# Fitting an antibody to a hydrophobic patch with acidic neighbours

This site on an acyl carrier protein from Serratia posed a mixed chemical problem. Its helices and connecting loop presented hydrophobic side chains alongside carboxylates and exposed backbone. Covering nonpolar surface is generally favourable, but any polar group that loses its water in the process needs a new partner.

Target sequence: MTNKTREKLEKDLCELAAMLAWVDPEDVTPNTSLSVIGLDSLGSIELVARVEAHFGFMFPEKNIPMLDTVIEIVNYAERVVKEISEVDGT

Starting antibody Fv: VH: QVQLVQSGAEVKKPGASVKVSCKASGYLFKYFAINWMRQAPGQGLEWMGWIFAGRRITTYADKFQGRVTFTLDTSISTAYMELSRLRSDDTAVYYCARLGLYIQGNLYWGQGTLVTVSS VL: DVVMTQSPLSLPVTLGQPASISCRSSQSLVSSSGYTLLHWYLQKPGQSPQLLIYLVSNRASGVPDRFSGSGSGTDFTLKISRVEAEDVGVYYCMQNSQRPYTFGQGTKLEIK

The predicted pose of the binder on its target:
Amino acid sequence: MTNKTREKLEKDLCELAAMLAWVDPEDVTPNTSLSVIGLDSLGSIELVARVEAHFGFMFPEKNIPMLDTVIEIVNYAERVVKEISEVDGT
Amino acid sequence: QVQLVQSGAEVKKPGASVKVSCKASGYLFKYFAINWMRQAPGQGLEWMGWIFAGRRITTYADKFQGRVTFTLDTSISTAYMELSRLRSDDTAVYYCARLGLYIQGNLYWGQGTLVTVSS
Amino acid sequence: DVVMTQSPLSLPVTLGQPASISCRSSQSLVSSSGYTLLHWYLQKPGQSPQLLIYLVSNRASGVPDRFSGSGSGTDFTLKISRVEAEDVGVYYCMQNSQRPYTFGQGTKLEIK
């Protein structure tokens, strides 16, 4: 994933998190604690779904990340994409 | 190398059922849905639905709801499509397919399975 | 359901000449993530469909650069700058923005 693509995904996730938690988008950065701004488990599921849509894969239930920042979610997703790409041969 | 290999052609009578298999190899099976499409002779493609291997979540197109069932055997990385109460207009080539990474369309297709329904 | 309408349905072309195929959707194909979920497939005689173009304009791996896609909103175009014999087959546009996912009727490309 390129720096520009990652920046766009992070921005999109921060905006979504702000909307779901009813906070100002300017108060959510990729390092912002999602639990501290009041994002609940339903909101976390929606963030993960946005990541899945972006990458074109879905997490198996046992591997759904319970991570507290946008950066952590994207890092985990990128590690999964790298593993998938190695097996796919891409 | 991602591969989807389907079961062989079938001939069925109206009212019967058919079960088509799609064996996946070369990728992490539980991370992707398998889509099912069909194509009647001389006609276009029609989406039937998908099944997500990781959580066994299914989606059926409304037209097929109640007649089609998608199942999995994850131990052999195989998806199945069963279509019941067959009619002559169910004669088609049935395809399974998987998406590519990064929001690509269906990149990997099975070779197709001809199902012929005739009295 | 999103209706995908292709034109022309039959496209005879002289080798080496350009070809253009139109696809129109009855609704916007922009997903909640901002991507336009419109793809093009080629089905060569006797083969499974193969992905040509994804997300309007991106060529799938191994697809020659004589193929290009464009469009926005509800109007999309596939172009072949110089038709070759191997391009014969049926071209489909497809949306996976909304369920059920739907295909155009197909455009059969033939060499005159």

All structures and binding outcomes here were computed from models of the complex, with nothing measured. Numbering runs sequentially along each chain, without an antibody numbering scheme. Binder residues carry a VH or VL label, and unlabelled residues belong to the target.

At the start, all three VH CDRs met the target, joined by framework residue VH Val2 against Asp88 and a hydrogen bond from VL Tyr35 to His54. Each step was compared with the best design up to that point, called the reference.

## 1. VH p.Tyr102Ile

In CDR-H3, VH Tyr102 rested against Phe55 and Val81 and shared a backbone hydrogen bond with Phe55. With isoleucine there, the design came out far behind in the prediction, and no reliable binding arrangement emerged. A short, branched side chain probably could not replace the ring's broad surface, and it may also have disturbed the backbone pairing.

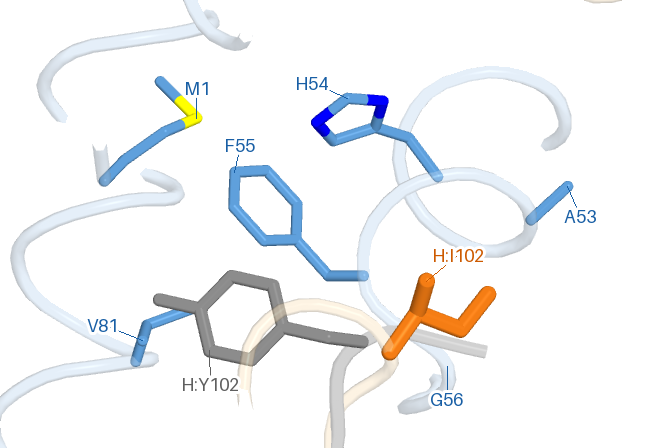
VH p.Tyr102Ile, with the old side chain in gray, the new one in orange and target residues, including Phe55 and Val81, in blue. Throughout, dashed lines are the polar contacts of just the one model drawn; the discussion ignores those that don't recur across predictions.

## 2. VH p.Phe32Ser

Serine replaced VH Phe32, a CDR-H1 residue lying against Phe57 and Ile84. The edit was predicted to diminish binding sharply. The model could not place the antibody with confidence, plausibly because a small polar residue left a gap over those two hydrophobic side chains.

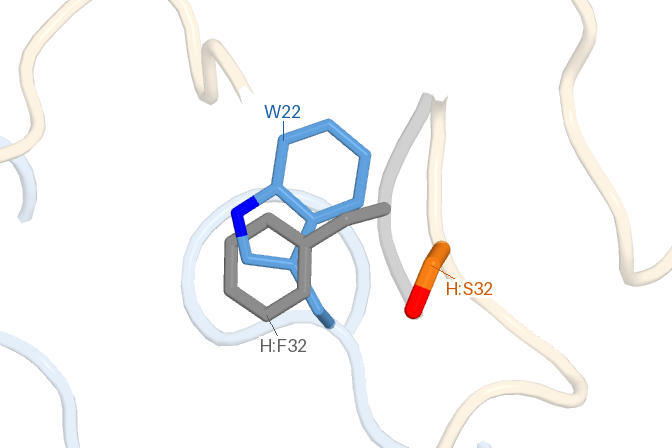
VH p.Phe32Ser, drawn with target Trp22.

## 3. VH p.Lys30Asp

This edit reversed the charge of VH Lys30, which touched Pro60 from CDR-H1. The modelled interaction got much stronger, and the variant became the reference.

Aspartate still touched Pro60, and the new contacts appeared elsewhere. VH Tyr31 hydrogen-bonded to Asn63, VH Gly54 paired its backbone with that of Glu61, and VH Leu101 reached Phe57. The aspartate formed no salt bridge to the target, so the benefit may have come indirectly, from the way the loops settled.

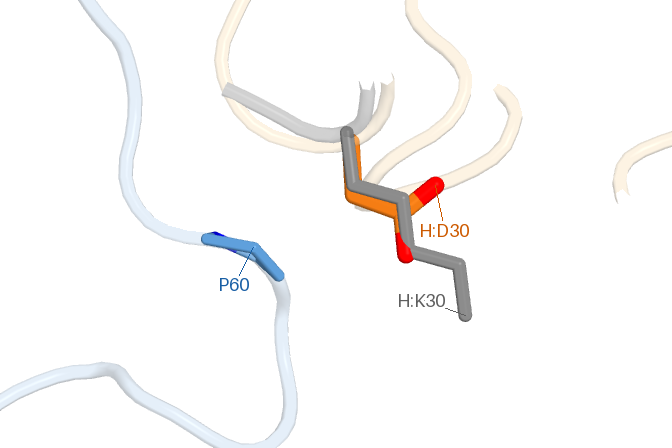
VH p.Lys30Asp beside target Pro60.

## 4. VH p.Leu101Trp

VH Leu101 in CDR-H3, now contacting both Phe57 and Ile84, was exchanged for tryptophan. By the model, this variant was far less likely to bind. It had no dependable docked position. Although tryptophan is hydrophobic, its rigid double ring probably fitted poorly in the space that leucine had occupied.

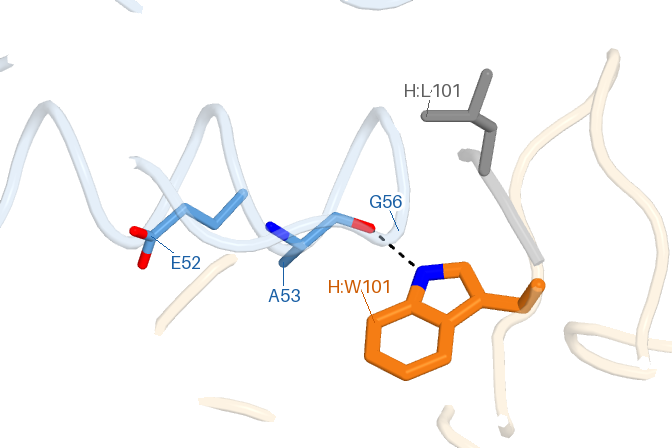
VH p.Leu101Trp, drawn with target Glu52, Ala53 and Gly56.

## 5. VH p.Leu28Asn

From CDR-H1, VH Leu28 lay along a target helix at Glu83, Ile84 and Val87. Substituting asparagine made the modelled interaction much weaker.

The new residue held no consistent contact. VH Tyr108 picked up Asp88, including a hydrogen bond, but VH Val2 lost Asp88, VH Tyr31 lost Asn63 and VH Leu101 lost Phe57. The leucine probably steadied this edge through nonpolar packing that an amide could not supply.

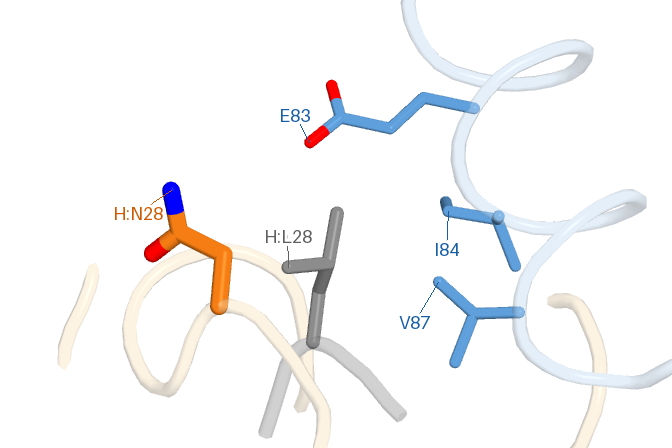
VH p.Leu28Asn with target Glu83, Ile84 and Val87.

## 6. VH p.Phe52His

VH Phe52 of CDR-H2, which leaned on Met58 in the reference, became histidine. This was predicted to boost binding, and the edit was carried forward with VH Asp30.

Histidine kept the Met58 contact and added a hydrogen bond to that residue's backbone, while VH Arg55 also came against Met58. A compact polar ring seemed to suit a spot where a greasy side chain sat beside available backbone.

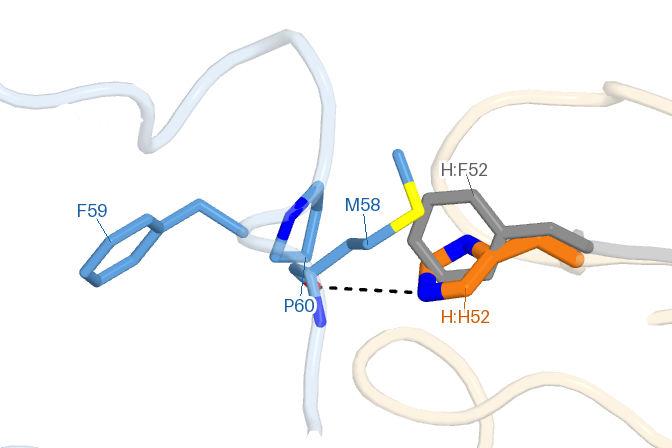
VH p.Phe52His with target Met58, Phe59 and Pro60.

## 7. VH p.Leu101Ser

Here serine took the place of VH Leu101 against Phe57 and Ile84. The prediction put the variant far behind the reference and left its placement uncertain. Serine presumably offered too little nonpolar surface. Together with the tryptophan result, this suggested a position sensitive to changes of size in either direction.

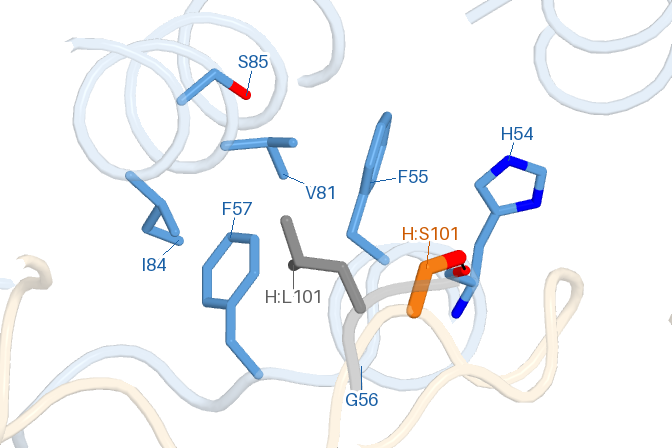
VH p.Leu101Ser with target residues including Phe57, Val81 and Ile84.

## 8. VH p.Leu101Asn

The same leucine, still the neighbour of Phe57 and Ile84, was next changed to asparagine. Predicted binding diminished greatly, again without a trustworthy complex. Asparagine roughly resembles leucine in shape, so polarity was a likely cause: burying an amide among hydrophobic groups costs its hydrogen bonds to water.

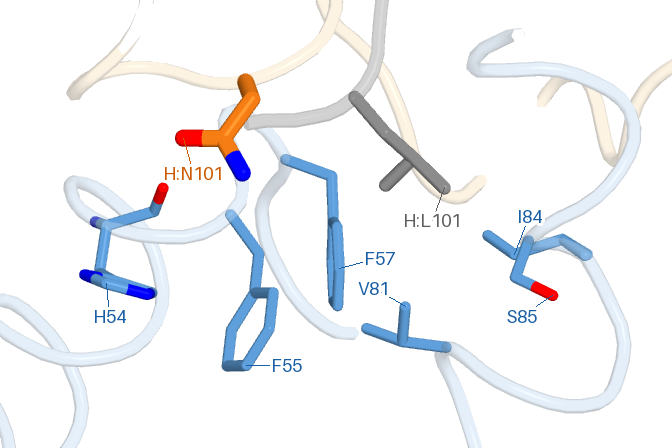
VH p.Leu101Asn with target residues including Phe55, Phe57 and Ile84.

## 9. VH p.Asn106Phe

VH Asn106 sat in CDR-H3 with no lasting contact to the target. The phenylalanine variant came out ahead in the prediction and became the new reference.

Phenylalanine did not engage the target either, and VH Ile103 lost its contact with His54, so the contacts did not explain the gain. Better packing within the antibody was one untested possibility.

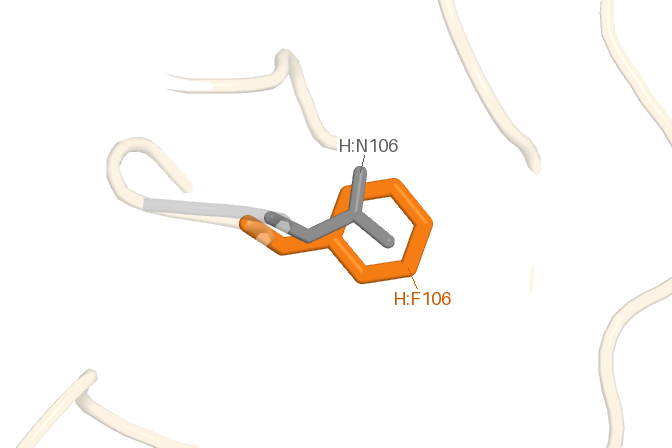
VH p.Asn106Phe, with no target residue close enough to draw.

## 10. VH p.His52Tyr

Tyrosine was tried in place of VH His52, which touched Met58 and hydrogen-bonded to its backbone. The modelled interaction got weaker, so histidine stayed.

Tyrosine made both of those contacts too, and VH Ile103 regained His54. A hydrogen bond to Met58 therefore did not fully account for histidine's advantage. Its smaller ring may have allowed that bond with a more comfortable fit.

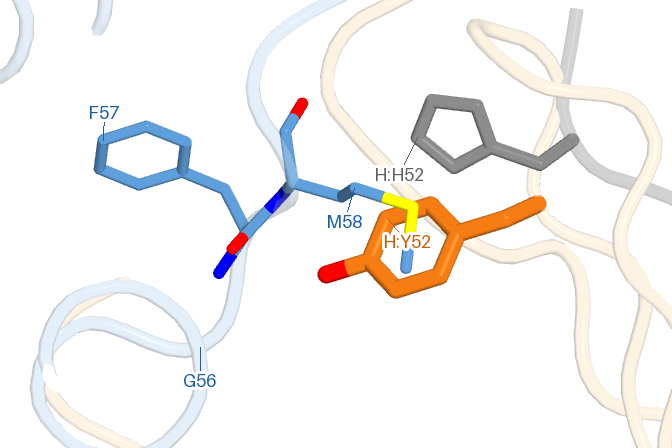
VH p.His52Tyr with target Gly56, Phe57 and Met58.

## 11. VH p.Arg55Tyr

VH Arg55 in CDR-H2 formed a salt bridge with Glu52, hydrogen-bonded to the Phe59 backbone and lay against Met58, Glu61 and Ile64. Changing it to tyrosine left the antibody much less likely to bind, by the model. No convincing complex was found. A neutral ring probably could not reproduce arginine's combination of charge, reach and hydrogen-bond donors.

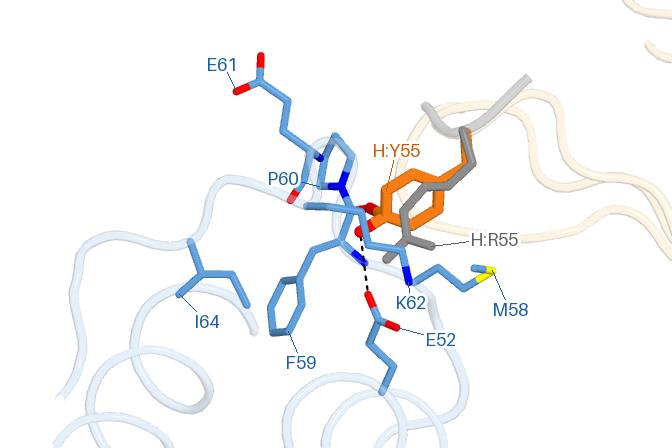
VH p.Arg55Tyr with target residues including Glu52, Met58, Phe59, Glu61 and Ile64.

## 12. VH p.Leu101Tyr

In the current reference, VH Leu101 touched Val81 as well as Phe57 and Ile84. Tyrosine at this position came out far behind in the prediction.

It kept Val81 and Ile84 and extended to Ser85, Asp88 and Thr90, hydrogen-bonding to the last, but it gave up Phe57. VH Tyr108 engaged Asp88 as VH Val2 let go, and VH Leu28 lost Val87. The added polar contacts apparently did not compensate for the altered hydrophobic fit. Like the tryptophan, serine and asparagine variants, this pointed to a need for a medium-sized aliphatic residue.

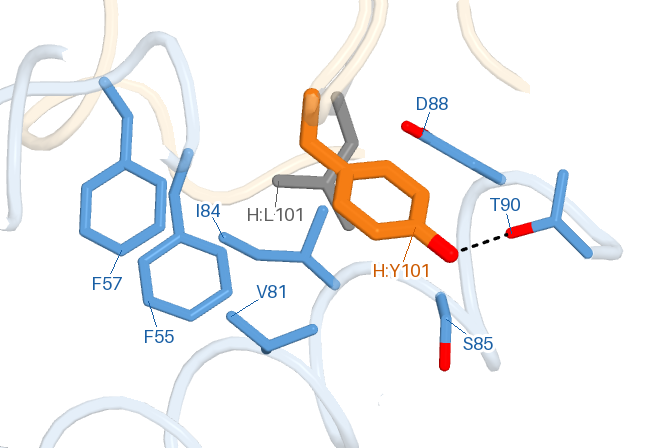
VH p.Leu101Tyr with target residues including Phe57, Val81, Ile84, Asp88 and Thr90.

## 13. VH p.Tyr27Val

VH Tyr27 of CDR-H1 only grazed Val87 and Asp88. Its replacement by valine was predicted to diminish binding.

Valine brushed Val87 alone. VH Tyr108 gained packing and a hydrogen bond with Asp88, while VH Leu28 lost Val87. The aromatic ring may have mattered mainly by shaping the loop and positioning the adjacent leucine.

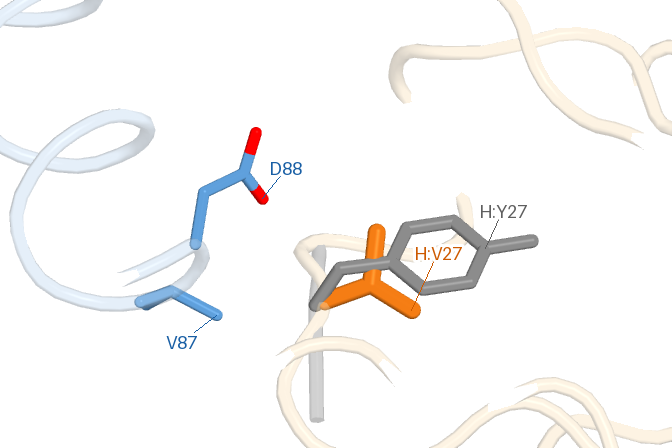
VH p.Tyr27Val near target Val87 and Asp88.

## 14. VH p.Tyr31Phe

This edit removed the hydroxyl from VH Tyr31, which covered Phe57, Phe59, Pro60 and Val80 and paired its backbone with that of Met58. Predicted binding was essentially unchanged, and the reference kept its tyrosine.

Phenylalanine preserved all those contacts and added Ile84, while VH Ile103 touched His54 again. The ring and backbone thus appeared to do most of the work here.

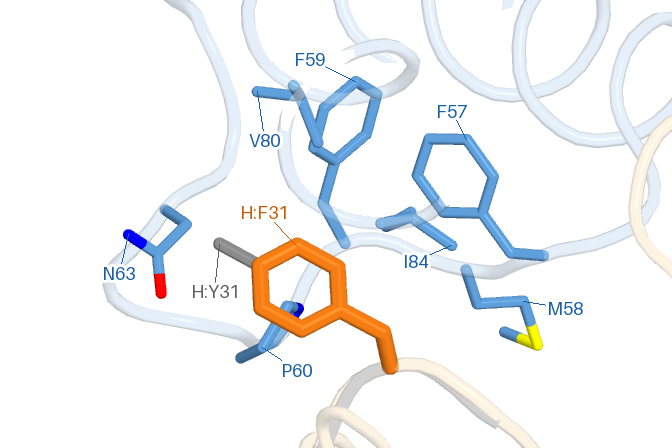
VH p.Tyr31Phe with target residues including Phe57, Met58, Phe59, Pro60 and Val80.

## 15. VH p.Arg98Tyr

At the base of CDR-H3, VH Arg98 made a salt bridge with Asp88. With tyrosine substituted, the modelled interaction became far weaker and the binding geometry could not be trusted. Loss of the charge pair was the simplest explanation, although an arginine in this location can also support the loop's shape.

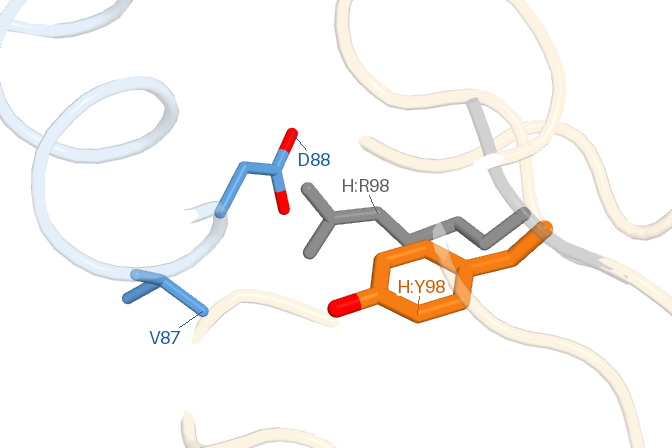
VH p.Arg98Tyr, drawn with target Val87 and Asp88.

## 16. VH p.Gly54Met

Methionine replaced VH Gly54, the CDR-H2 residue whose backbone hydrogen-bonded to that of Glu61. The model judged the variant much less likely to bind and gave no reliable orientation for it. Glycine permits close approach and unusual backbone angles, and a long side chain could have interfered with either.

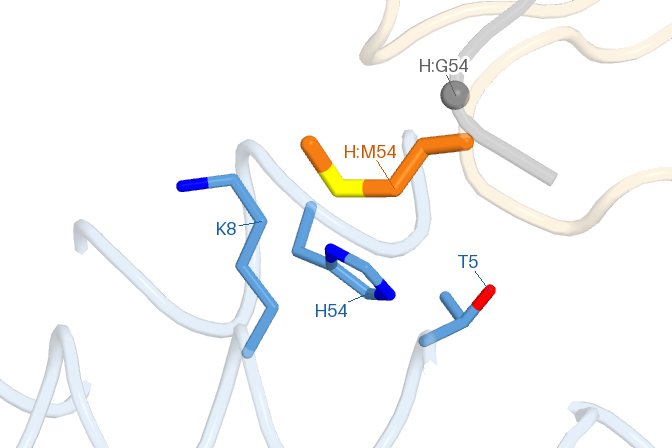
VH p.Gly54Met, drawn with target Thr5, Lys8 and His54.

## What this target wants from a binder

The best design of the series was VH p.Lys30Asp + p.Phe52His + p.Asn106Phe, with VL unchanged. It came out far ahead of the start in the prediction, and its interface was modelled with confidence.

Final sequence: VH: QVQLVQSGAEVKKPGASVKVSCKASGYLFDYFAINWMRQAPGQGLEWMGWIHAGRRITTYADKFQGRVTFTLDTSISTAYMELSRLRSDDTAVYYCARLGLYIQGFLYWGQGTLVTVSS VL: DVVMTQSPLSLPVTLGQPASISCRSSQSLVSSSGYTLLHWYLQKPGQSPQLLIYLVSNRASGVPDRFSGSGSGTDFTLKISRVEAEDVGVYYCMQNSQRPYTFGQGTKLEIK

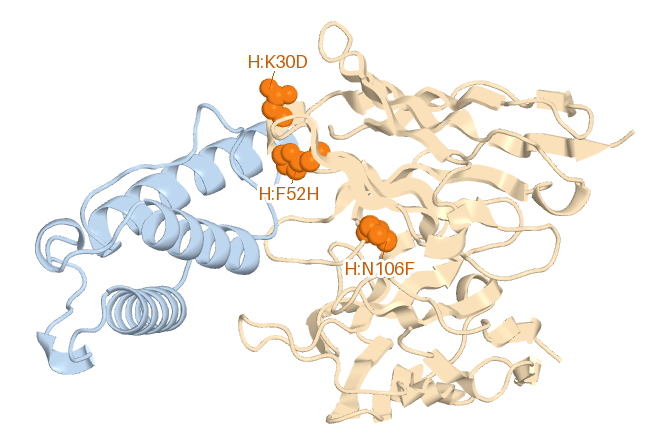
The whole final complex, with the target in pale blue, the binder in pale orange and the side chains that differ from the start as orange spheres.

The predictions favoured a VH-led interface with closely fitted hydrophobic cover over Phe55, Phe57, Val81, Ile84 and Val87. That meant leucines at VH 28 and 101 and aromatic rings at VH 31, 32 and 102, with tyrosine and phenylalanine serving about equally at VH 31.

Around that core, they favoured arginines at VH 55 and 98 to pair with Glu52 and Asp88, a compact histidine at VH 52 for the Met58 backbone, and glycine at VH 54 beside Glu61. Aspartate at VH 30, phenylalanine at VH 106 and tyrosine at VH 27 were also preferred, probably for indirect reasons.

By the model, the edits to avoid were those that shrank the core aromatics, made either leucine polar, enlarged VH 101 or VH 54, or gave up either salt bridge. Extra contacts at the rim did not rescue predicted binding when the hydrophobic packing was disturbed.